# Redesigning a nanobody against a DUF4402 protein

Target, a DUF4402 domain-containing protein from a marine sediment metagenome: MSDKRELGERPSFPVASTAFAQLSFPNGATGATLIDTATLNINGVIEQIEIEISTFTDGAKTMTINIASAQNANLFNEGSLADATTHLKQALSFKNSADADFNPALVDGALTLTGTISGDPGASGGTVDVTIFYR

Starting nanobody, numbered sequentially rather than by an antibody scheme: QVQLVETGGGLVQAGGSLRLSCAASGNIFSIFIMGWFRQAPGKQRELVAAILDTGYPIYADSVKGRFTISRDNTKGSVYLQMNSLKPEDTAVYYCAATLERVHTHYFDYWGRGTQVTVSS

Predicted complex (target, then binder):
């Protein structure tokens, strides 16, 4: 049994926090199968958003993903996200321009995640997995 | 319980405008999404526009840039401003609402519908 210590204080490794939701777009159901929503609870600053969109069977689809709080309807809003793709979006802490994927925001509470698909999900339907990384 | 009443439908010339209104009554402060659907004869009912209680709007591709949805949460009202109307916009327009915040594929409350007819 050994106790390995380096010179100086042993580093602590902060645990990255994540919040996850899956949106579902089932086939041909009556009503509005083009929209799904979920609630995410976050206490911290959003640093990265990962959006994984499944393959939809009857032609390529695009997705619009919005994340809103009670105070800001557009914390994150991106359209034309291709299906069968994982999209990685990062906060750009050094930019104040339209070049950022999104601006970091302090969030304490519930966020509404909204997905909108460009057309009929097809016979198998599909999903969107959204993971938010924050601290 | 929520009840929905649409107003503002009618006959209009192509290129013209109409404004639809929908008033909710009952449990209006619990309404999460309000929206407009339309159904033309022989076609499936389709989403036109929806708006979340946060004010985030959603539009079908066929109406983007021409239609604007807005919402007054304190009155429980939703509005659809329809500009640059085309004959293919002719349909019965239905106001719809859901209180569900998860799996919002289905709207639970529907109005009776209002006819919009666009003549060439």
């Amino acid at each position: 049994m050994s106790d390995k210590r380096e010179l100086g204080e042993r580093p602590s490794f902060p645990v990255a926090s994540t919040a996850f939701a899956q949106l579902s777009f089932p086939n041909g159901a009556t009503g509005a199968t083009l929209i799904d929503t979920a609630t995410l609870n976050i206490n911290g600053v959003i640093e990265q958003i990962e959006i994984e969109i499944s393959t939809f069977t009857d032609g390529a689809k695009t997705m619009t993903i919005n994340i809103a709080s009670a105070q800001n309807a557009n914390l994150f809003n991106e359209g034309s996200l291709a299906d069968a793709t994982t999209h990685l979006k990062q906060a750009l802490s050094f930019k104040n321009s339209a070049d950022a994927d999104f601006n970091p925001a302090l969030v304490d509470g519930a966020l509404t995640l909204t997905g909108t698909i460009s057309g009929d999900p097809g016979a198998s339907g599909g999903t969107v997995d959204v993971t938010i990384f924050y601290r | 319980q929520v009840q929905l009443v649409e107003t503002g439908g009618g006959l209009v010339q192509a290129g013209g405008s109409l404004r639809l209104s929908c008033a909710a009554s009952g449990n209006i402060f619990s309404i999460f999404i309000m929206g407009w659907f339309r159904q033309a004869p022989g076609k499936q009912r389709e989403l036109v526009a929806a708006i979340l209680d946060t004010g985030y709007p959603i539009y079908a591709d066929s109406v983007k840039g021409r239609f604007t949805i807005s919402r007054d949460n304190t009155k429980g009202s939703v509005y659809l401003q329809m500009n640059s109307l085309k004959p293919e916009d002719t349909a019965v327009y239905y106001c719809a609402a859901t209180l569900e915040r998860v799996h919002t594929h289905y709207f639970d409350y529907w109005g009776r519908g209002t006819q919009v007819t666009v003549s060439s």

All structures and effects on binding here are computed predictions, not measurements.

## Design 1

In the starting binder, the first template, Tyr56 packs against target Asn66 and Thr114 and hydrogen-bonds to Asn77, while binder Arg101 grazes target Thr37 to Thr39. Is changing tyrosine 56 to aspartate and arginine 101 to valine likely to harm binding?

Prediction: Yes, likely very harmful. No reliable bound arrangement emerges, perhaps because a short, charged aspartate cannot replace the ring's packing.

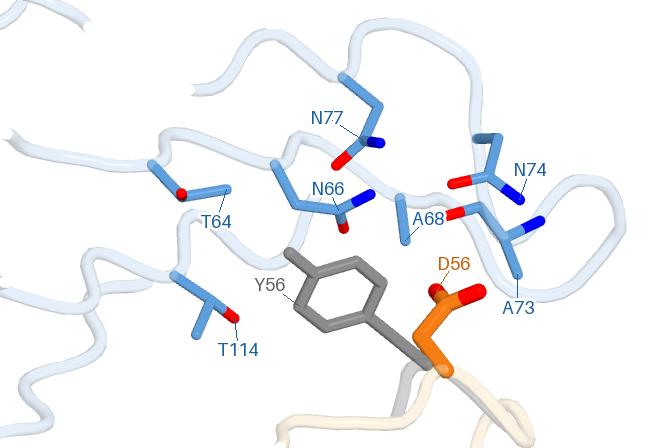
Tyrosine 56 to aspartate, overlaid on the template's pose, with the old side chain gray, the new orange, and target residues including Asn66, Asn77 and Thr114 blue. Dashes in these pictures mark polar contacts in a single prediction; the text goes by what most predictions agree on, which may be fewer bonds.

## Design 2

In the binder's CDR3 loop, Arg101 only brushes the target and Tyr106 has no lasting contact. With arginine 101 to tryptophan and tyrosine 106 to asparagine, is binding better, worse or the same as the template's?

Prediction: Much worse. The binder finds no dependable placement, which the sparse original contacts do not explain.

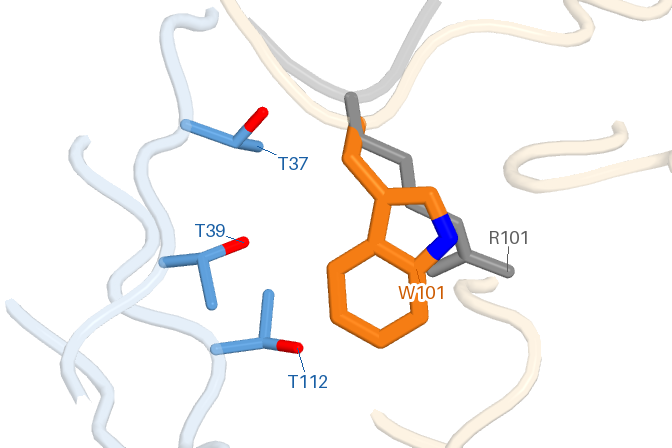
Arginine 101 to tryptophan, beside target Thr37, Thr39 and Thr112.

## Design 3

Binder Tyr56 rests on target Asn66 and Thr114, while binder His105 touches target Pro26 and Asp36 and hydrogen-bonds to the Ser24 and Ile35 backbone. Would tyrosine 56 to glutamine and histidine 105 to leucine leave binding unaffected?

Prediction: No, binding would drop sharply. The complex becomes uncertain, possibly through lost aromatic packing or a poor fit for leucine.

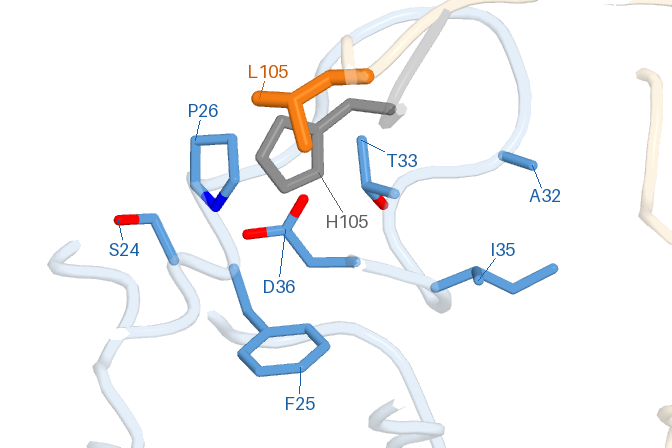
Histidine 105 to leucine, overlaid on the template's pose near target Ser24, Pro26 and Asp36.

## Design 4

Binder Leu52 skims target Thr112 and Thr114, and binder Thr104 hydrogen-bonds to target Asp36 and Thr37. Which word fits binding after leucine 52 to glycine and threonine 104 to isoleucine: stronger or weaker?

Prediction: Far weaker, with no convincing complex. Either stripping away leucine's side chain or losing threonine's hydroxyl beside a polar strand could be responsible.

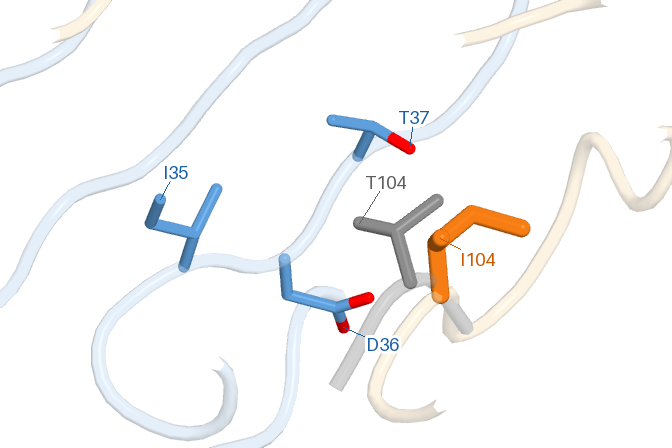
Threonine 104 to isoleucine, beside target Ile35, Asp36 and Thr37.

## Design 5

Binder Tyr56 covers target Asn66 and Thr114, binder Ile58 meets target Ile35 and Thr116, and binder His103 grazes target Asp36 and Thr37. In what direction, if any, would tyrosine 56 to isoleucine, isoleucine 58 to tryptophan and histidine 103 to asparagine move binding?

Prediction: Steeply downward. The binder's position is unresolved, perhaps because losing one ring and adding another nearby distorts the CDR2 packing surface.

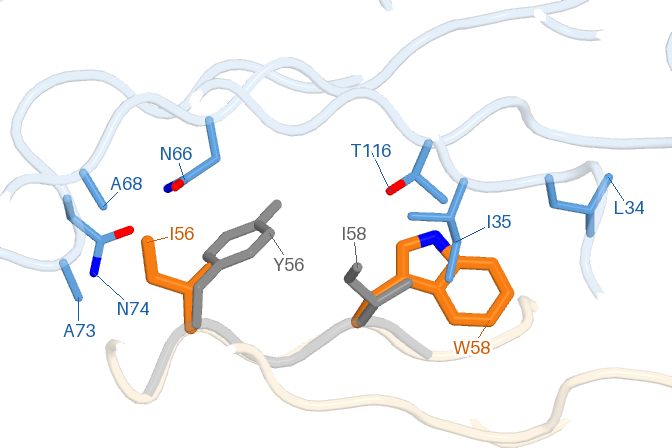
Tyrosine 56 to isoleucine and isoleucine 58 to tryptophan, overlaid on the template's pose near target Ile35, Asn66 and Thr116.

## Design 6

Binder Leu52 lightly touches target Thr112 and Thr114, and binder Thr54 sits against target Ala68. How do leucine 52 to asparagine and threonine 54 to serine alter recognition of the target?

Prediction: Recognition worsens greatly, leaving no clear binding mode. Both replacements remove nonpolar surface, which this patch of methyl-bearing residues may need.

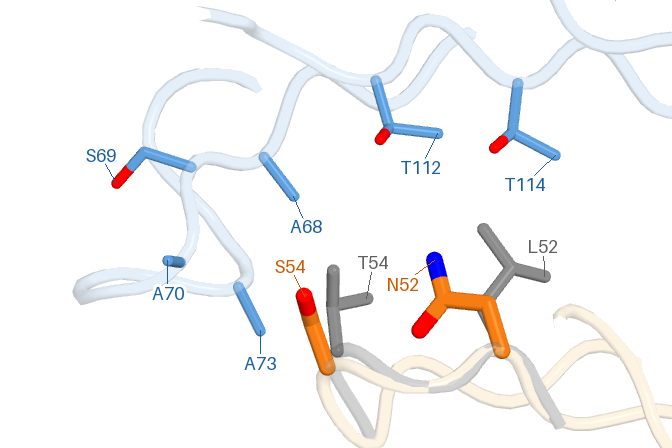
Leucine 52 to asparagine and threonine 54 to serine, overlaid on the template's pose near target Ala68, Thr112 and Thr114.

## Design 7

Binder Tyr56 bonds to target Asn77, binder Ile58 lies against target Ile35 and Thr116, and binder His105 bonds to the target's backbone. Are tyrosine 56 to phenylalanine, isoleucine 58 to tyrosine and histidine 105 to tyrosine likely to be harmful?

Prediction: Yes, likely severely so. No trustworthy complex forms. The missing hydroxyl at 56 may contribute, as may crowding at 58 or 105.

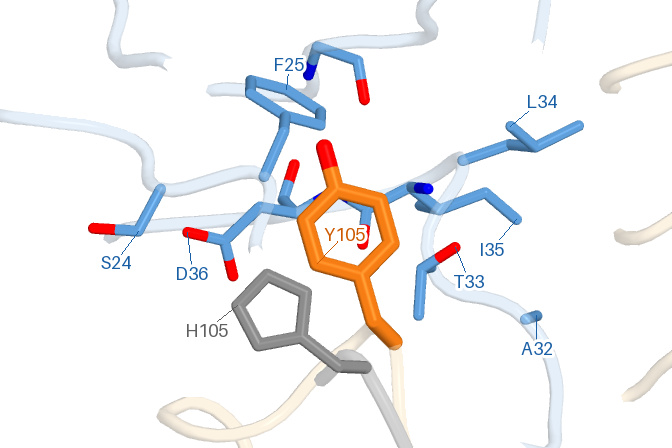
Histidine 105 to tyrosine, overlaid on the template's pose near target Ser24, Thr33 and Asp36.

## Design 8

Binder Thr54 contacts target Ala68, and binder Val102 just reaches target Thr37. With threonine 54 to tyrosine and valine 102 to aspartate, is binding better, worse or the same?

Prediction: Better, and this becomes the template. Tyr54 spreads over target Ala68, Ala73 and Thr112 and hydrogen-bonds to Asn66. Binder Asp102 bonds to the target's Thr39 backbone, and binder His103 and His105 gain bonds to target Asp36. Broader packing, firmer polar anchoring or both may account for the gain.

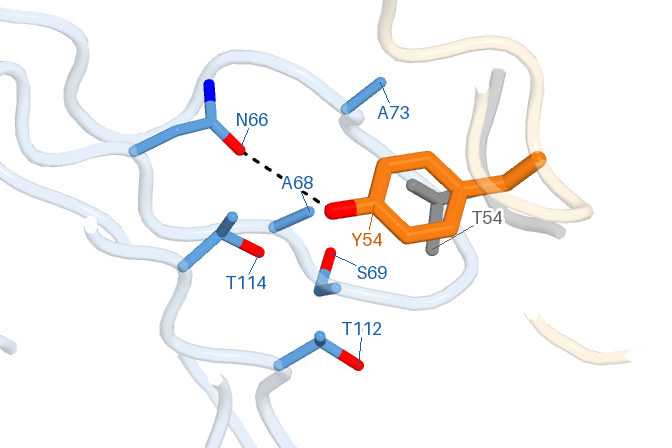
Threonine 54 to tyrosine, among target Asn66, Ala68, Ala73 and Thr112.

## Design 9

Binder Leu52 now presses on target Thr114, and the backbone of binder Arg101 bonds to target Thr37. Is it true that leucine 52 to lysine and arginine 101 to glycine would leave binding unaffected?

Prediction: No, binding would fall heavily, with no settled orientation. Lysine may bring charge into a packed spot, and glycine may loosen CDR3.

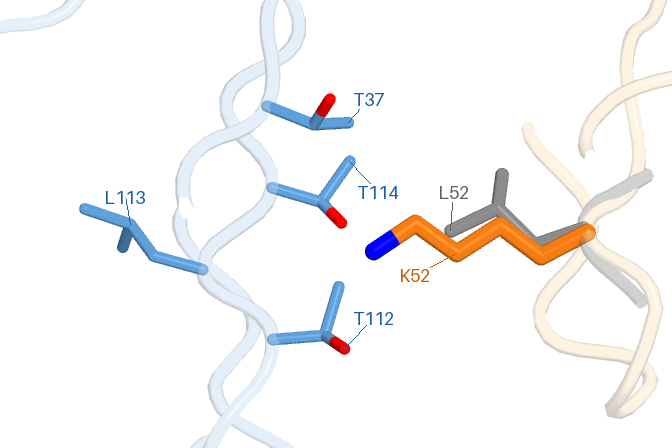
Leucine 52 to lysine, overlaid on the template's pose near target Thr112 and Thr114.

## Design 10

Binder Asp102 bonds to the target's Thr39 backbone, and binder His103 uses its own backbone to hold target Asp36 and Thr37. Is binding stronger or weaker with aspartate 102 to threonine and histidine 103 to glutamine?

Prediction: Much weaker. Neither new residue keeps a stable contact, suggesting that even backbone bonds depend on side chains that position the loop.

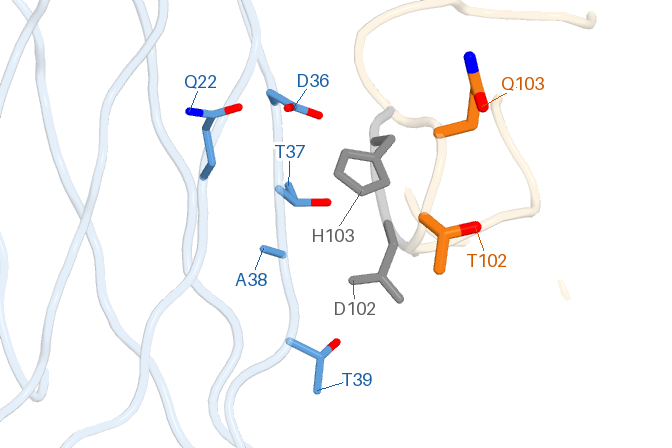
Aspartate 102 to threonine and histidine 103 to glutamine, near target Asp36, Thr37 and Thr39.

## Design 11

Binder His103 bonds to target Asp36 and Thr37, while binder His105 engages target Ser24, Pro26 and Asp36. Which way, if any, would histidine 103 to serine and histidine 105 to leucine move binding?

Prediction: Far downward, without a credible complex. Serine may support the loop poorly, and leucine fills space while offering no side-chain hydrogen bonds.

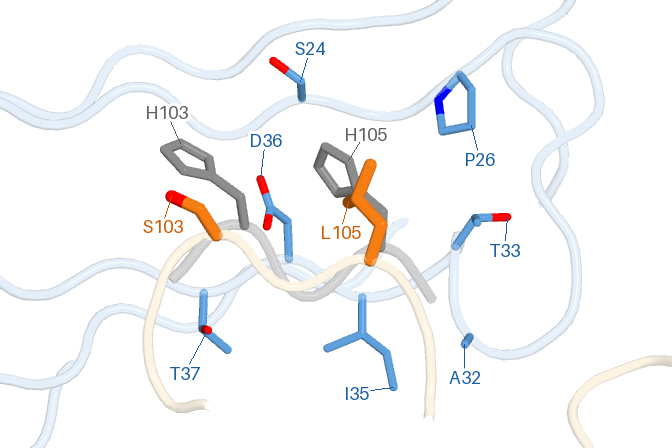
Histidine 103 to serine and histidine 105 to leucine, near target Ser24, Asp36 and Thr37.

## Design 12

Binder Tyr56 still contacts target Asn66, Asn77 and Thr114, and binder Thr104 bonds to target Asp36 and Thr37. How do tyrosine 56 to lysine and threonine 104 to asparagine alter recognition?

Prediction: Recognition worsens drastically, and the binder cannot be placed with confidence. Both new residues can hydrogen-bond, so side-chain shape probably matters too.

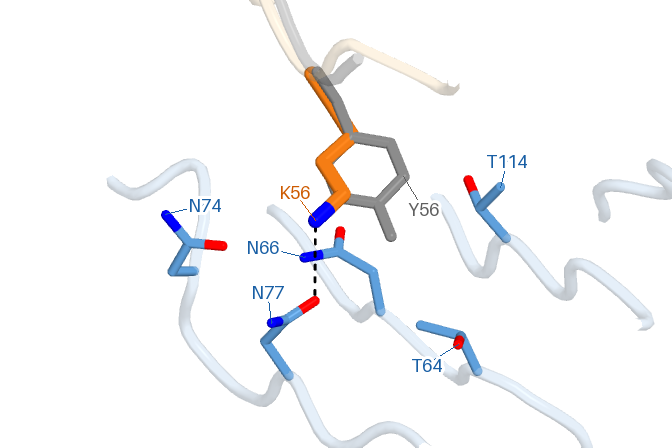
Tyrosine 56 to lysine, beside target Asn66, Asn77 and Thr114.

## Design 13

Binder Tyr106 grazes target Ala32, and binder Phe107 has no persistent contact in this template. Are tyrosine 106 to glutamate and phenylalanine 107 to tryptophan likely to harm binding?

Prediction: No, likely beneficial, and both are carried forward. Trp107 rests on target Ala32, plausibly because its larger ring reaches that helix, while binder Glu106 has no steady partner. Binder Thr104 trades its bond to target Thr37 for packing, and binder His103 loses its bond to target Asp36.

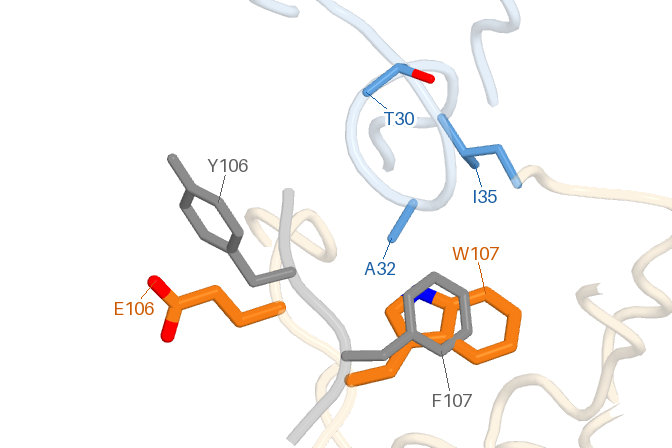
Tyrosine 106 to glutamate and phenylalanine 107 to tryptophan, near target Thr30, Ala32 and Ile35.

## Design 14

Binder Phe29 and Glu100 lack stable contacts, whereas His105 bonds to the target's Ser24 backbone and touches Thr33 and Asp36. With phenylalanine 29 to serine, glutamate 100 to alanine and histidine 105 to glycine, is binding better, worse or the same?

Prediction: Better, so all three join the template. Ser29 stays unengaged, Ala100 brushes target Thr37, and binder Gly105 skims target Ala32 and Thr33. Binder Glu106 gains packing against target Thr33. Smaller residues may let CDR3 settle more comfortably, though no single replacement can be credited.

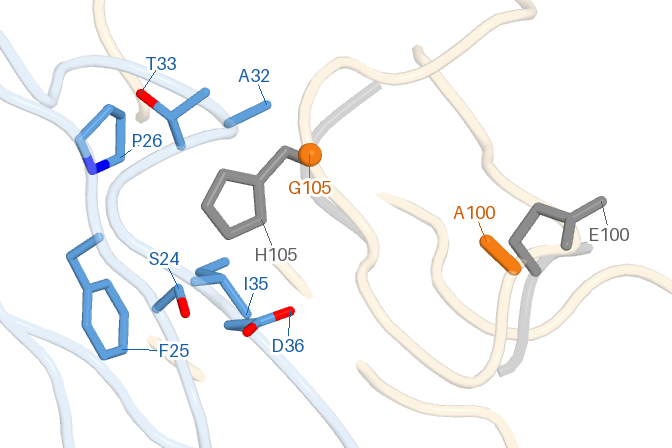
Glutamate 100 to alanine and histidine 105 to glycine, with target Ser24, Ala32, Thr33 and Asp36.

## Design 15

Binder Phe32 lies against target Thr37 and Thr112, and binder Pro57 makes no regular contact. Would phenylalanine 32 to asparagine and proline 57 to threonine leave binding unaffected?

Prediction: No, binding would rise, and both are kept. Thr57 remains unengaged, while Asn32 hydrogen-bonds to target Thr37, which may prefer a polar partner here. Binder Tyr54 shifts from target Asn66 and Ala73 to Ser69 and Ala70. Binder Tyr56 loses its bond to target Asn77, suggesting that bond is dispensable.

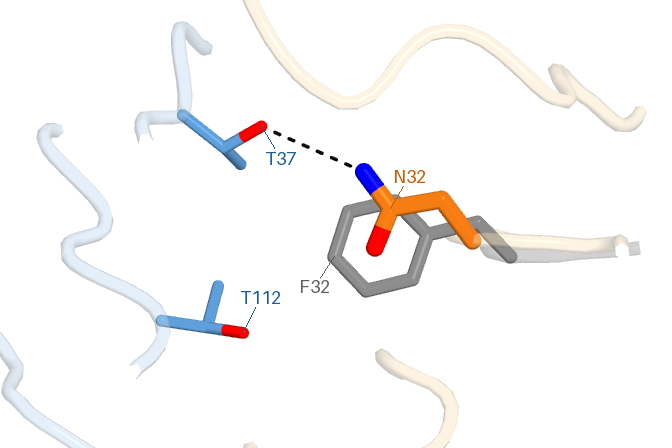
Phenylalanine 32 to asparagine, beside target Thr37 and Thr112.

## Design 16

The backbone of binder Arg101 bonds to target Thr37, and binder Asp102 bonds to the target's Thr39 backbone. Do arginine 101 to valine and aspartate 102 to tyrosine make binding stronger or weaker?

Prediction: Far weaker, with no well-defined complex. Branched valine may distort the loop, and bulky tyrosine probably cannot reproduce aspartate's bond.

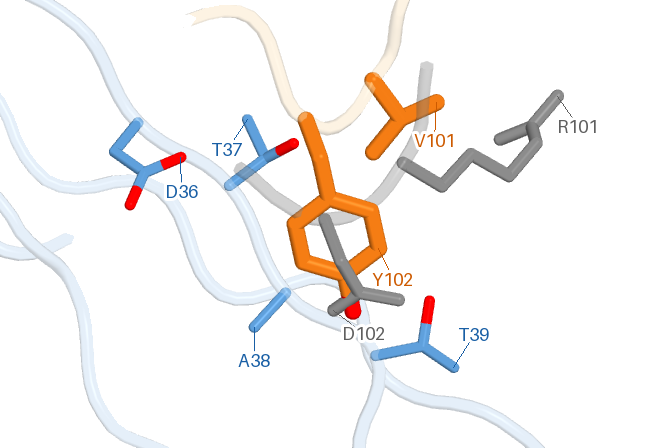
Arginine 101 to valine and aspartate 102 to tyrosine, near target Thr37 and Thr39.

## Design 17

Binder Tyr56 leans on target Asn66 and Thr114, and binder Gly105 lightly meets target Ala32 and Thr33. In what direction, if any, would tyrosine 56 to glutamine and glycine 105 to histidine move binding?

Prediction: Sharply downward. Gln56 touches target Asn66, Ala68 and Ala73 but leaves Thr114. Binder His105 bonds to the target's Ser24 and Ile35 backbone, yet binder Asn32, Thr104 and Glu106 lose contacts with target Thr37, Ile35 and Thr33, respectively. The missing ring and rearranged contacts may outweigh the new bonds.

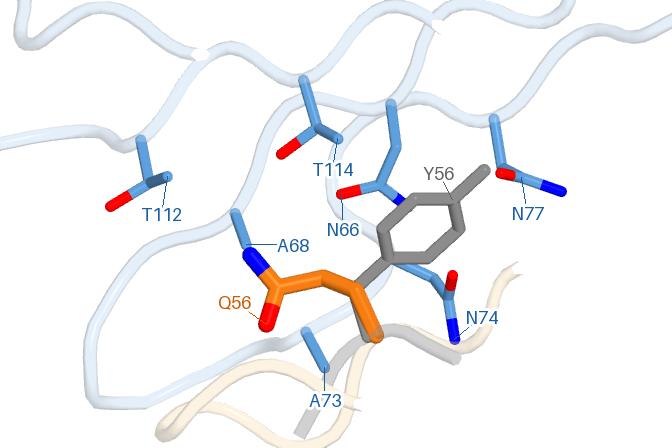
Tyrosine 56 to glutamine, among target Asn66, Ala68, Ala73 and Thr114.

## What does this target want from a binder?

The best overall is design 15, which inherits the replacements of designs 8, 13 and 14 and is predicted to bind far better than the start.

Its sequence: QVQLVETGGGLVQAGGSLRLSCAASGNISSINIMGWFRQAPGKQRELVAAILDYGYTIYADSVKGRFTISRDNTKGSVYLQMNSLKPEDTAVYYCAATLARDHTGEWDYWGRGTQVTVSS

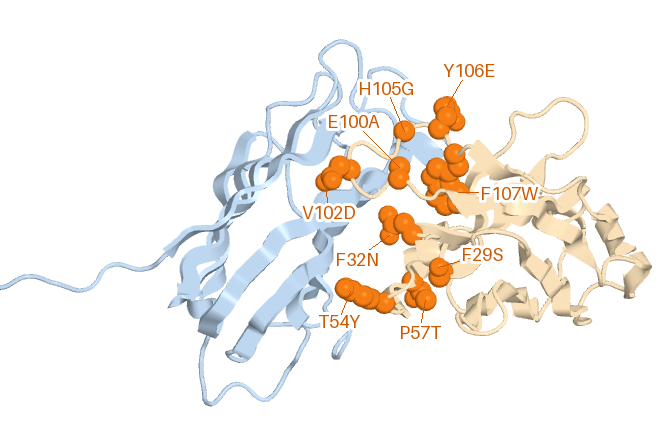
The final complex, with the target pale blue, the binder pale orange and side chains that differ from the start as orange spheres.

Replacements always come in groups here, so preferences at single positions are inferences. In CDR2, the predictions favor broad packing: tyrosines at 54 and 56 and nonpolar Leu52 cover target Asn66, Ala68 to Ala70, Thr112 and Thr114. Hydrophobic binder Phe37, Leu47, Ile58 and Trp107 cover target Gly31, Ala32 and Ile35.

Along the target strand from Ile35 to Thr39, the predictions favor hydrogen bonding, supplied by compact polar side chains at binder Asn32, Asp102 and Thr104 and by the backbone of Arg101, His103 and Thr104. Small residues at binder positions 100 and 105 fit this arrangement, with Glu106 against target Thr33.

They argue against removing the binder's Tyr56 ring, making position 52 tiny or polar, placing large aromatics at 58, or disturbing the stretch from Arg101 to Thr104 once Asp102 is in place.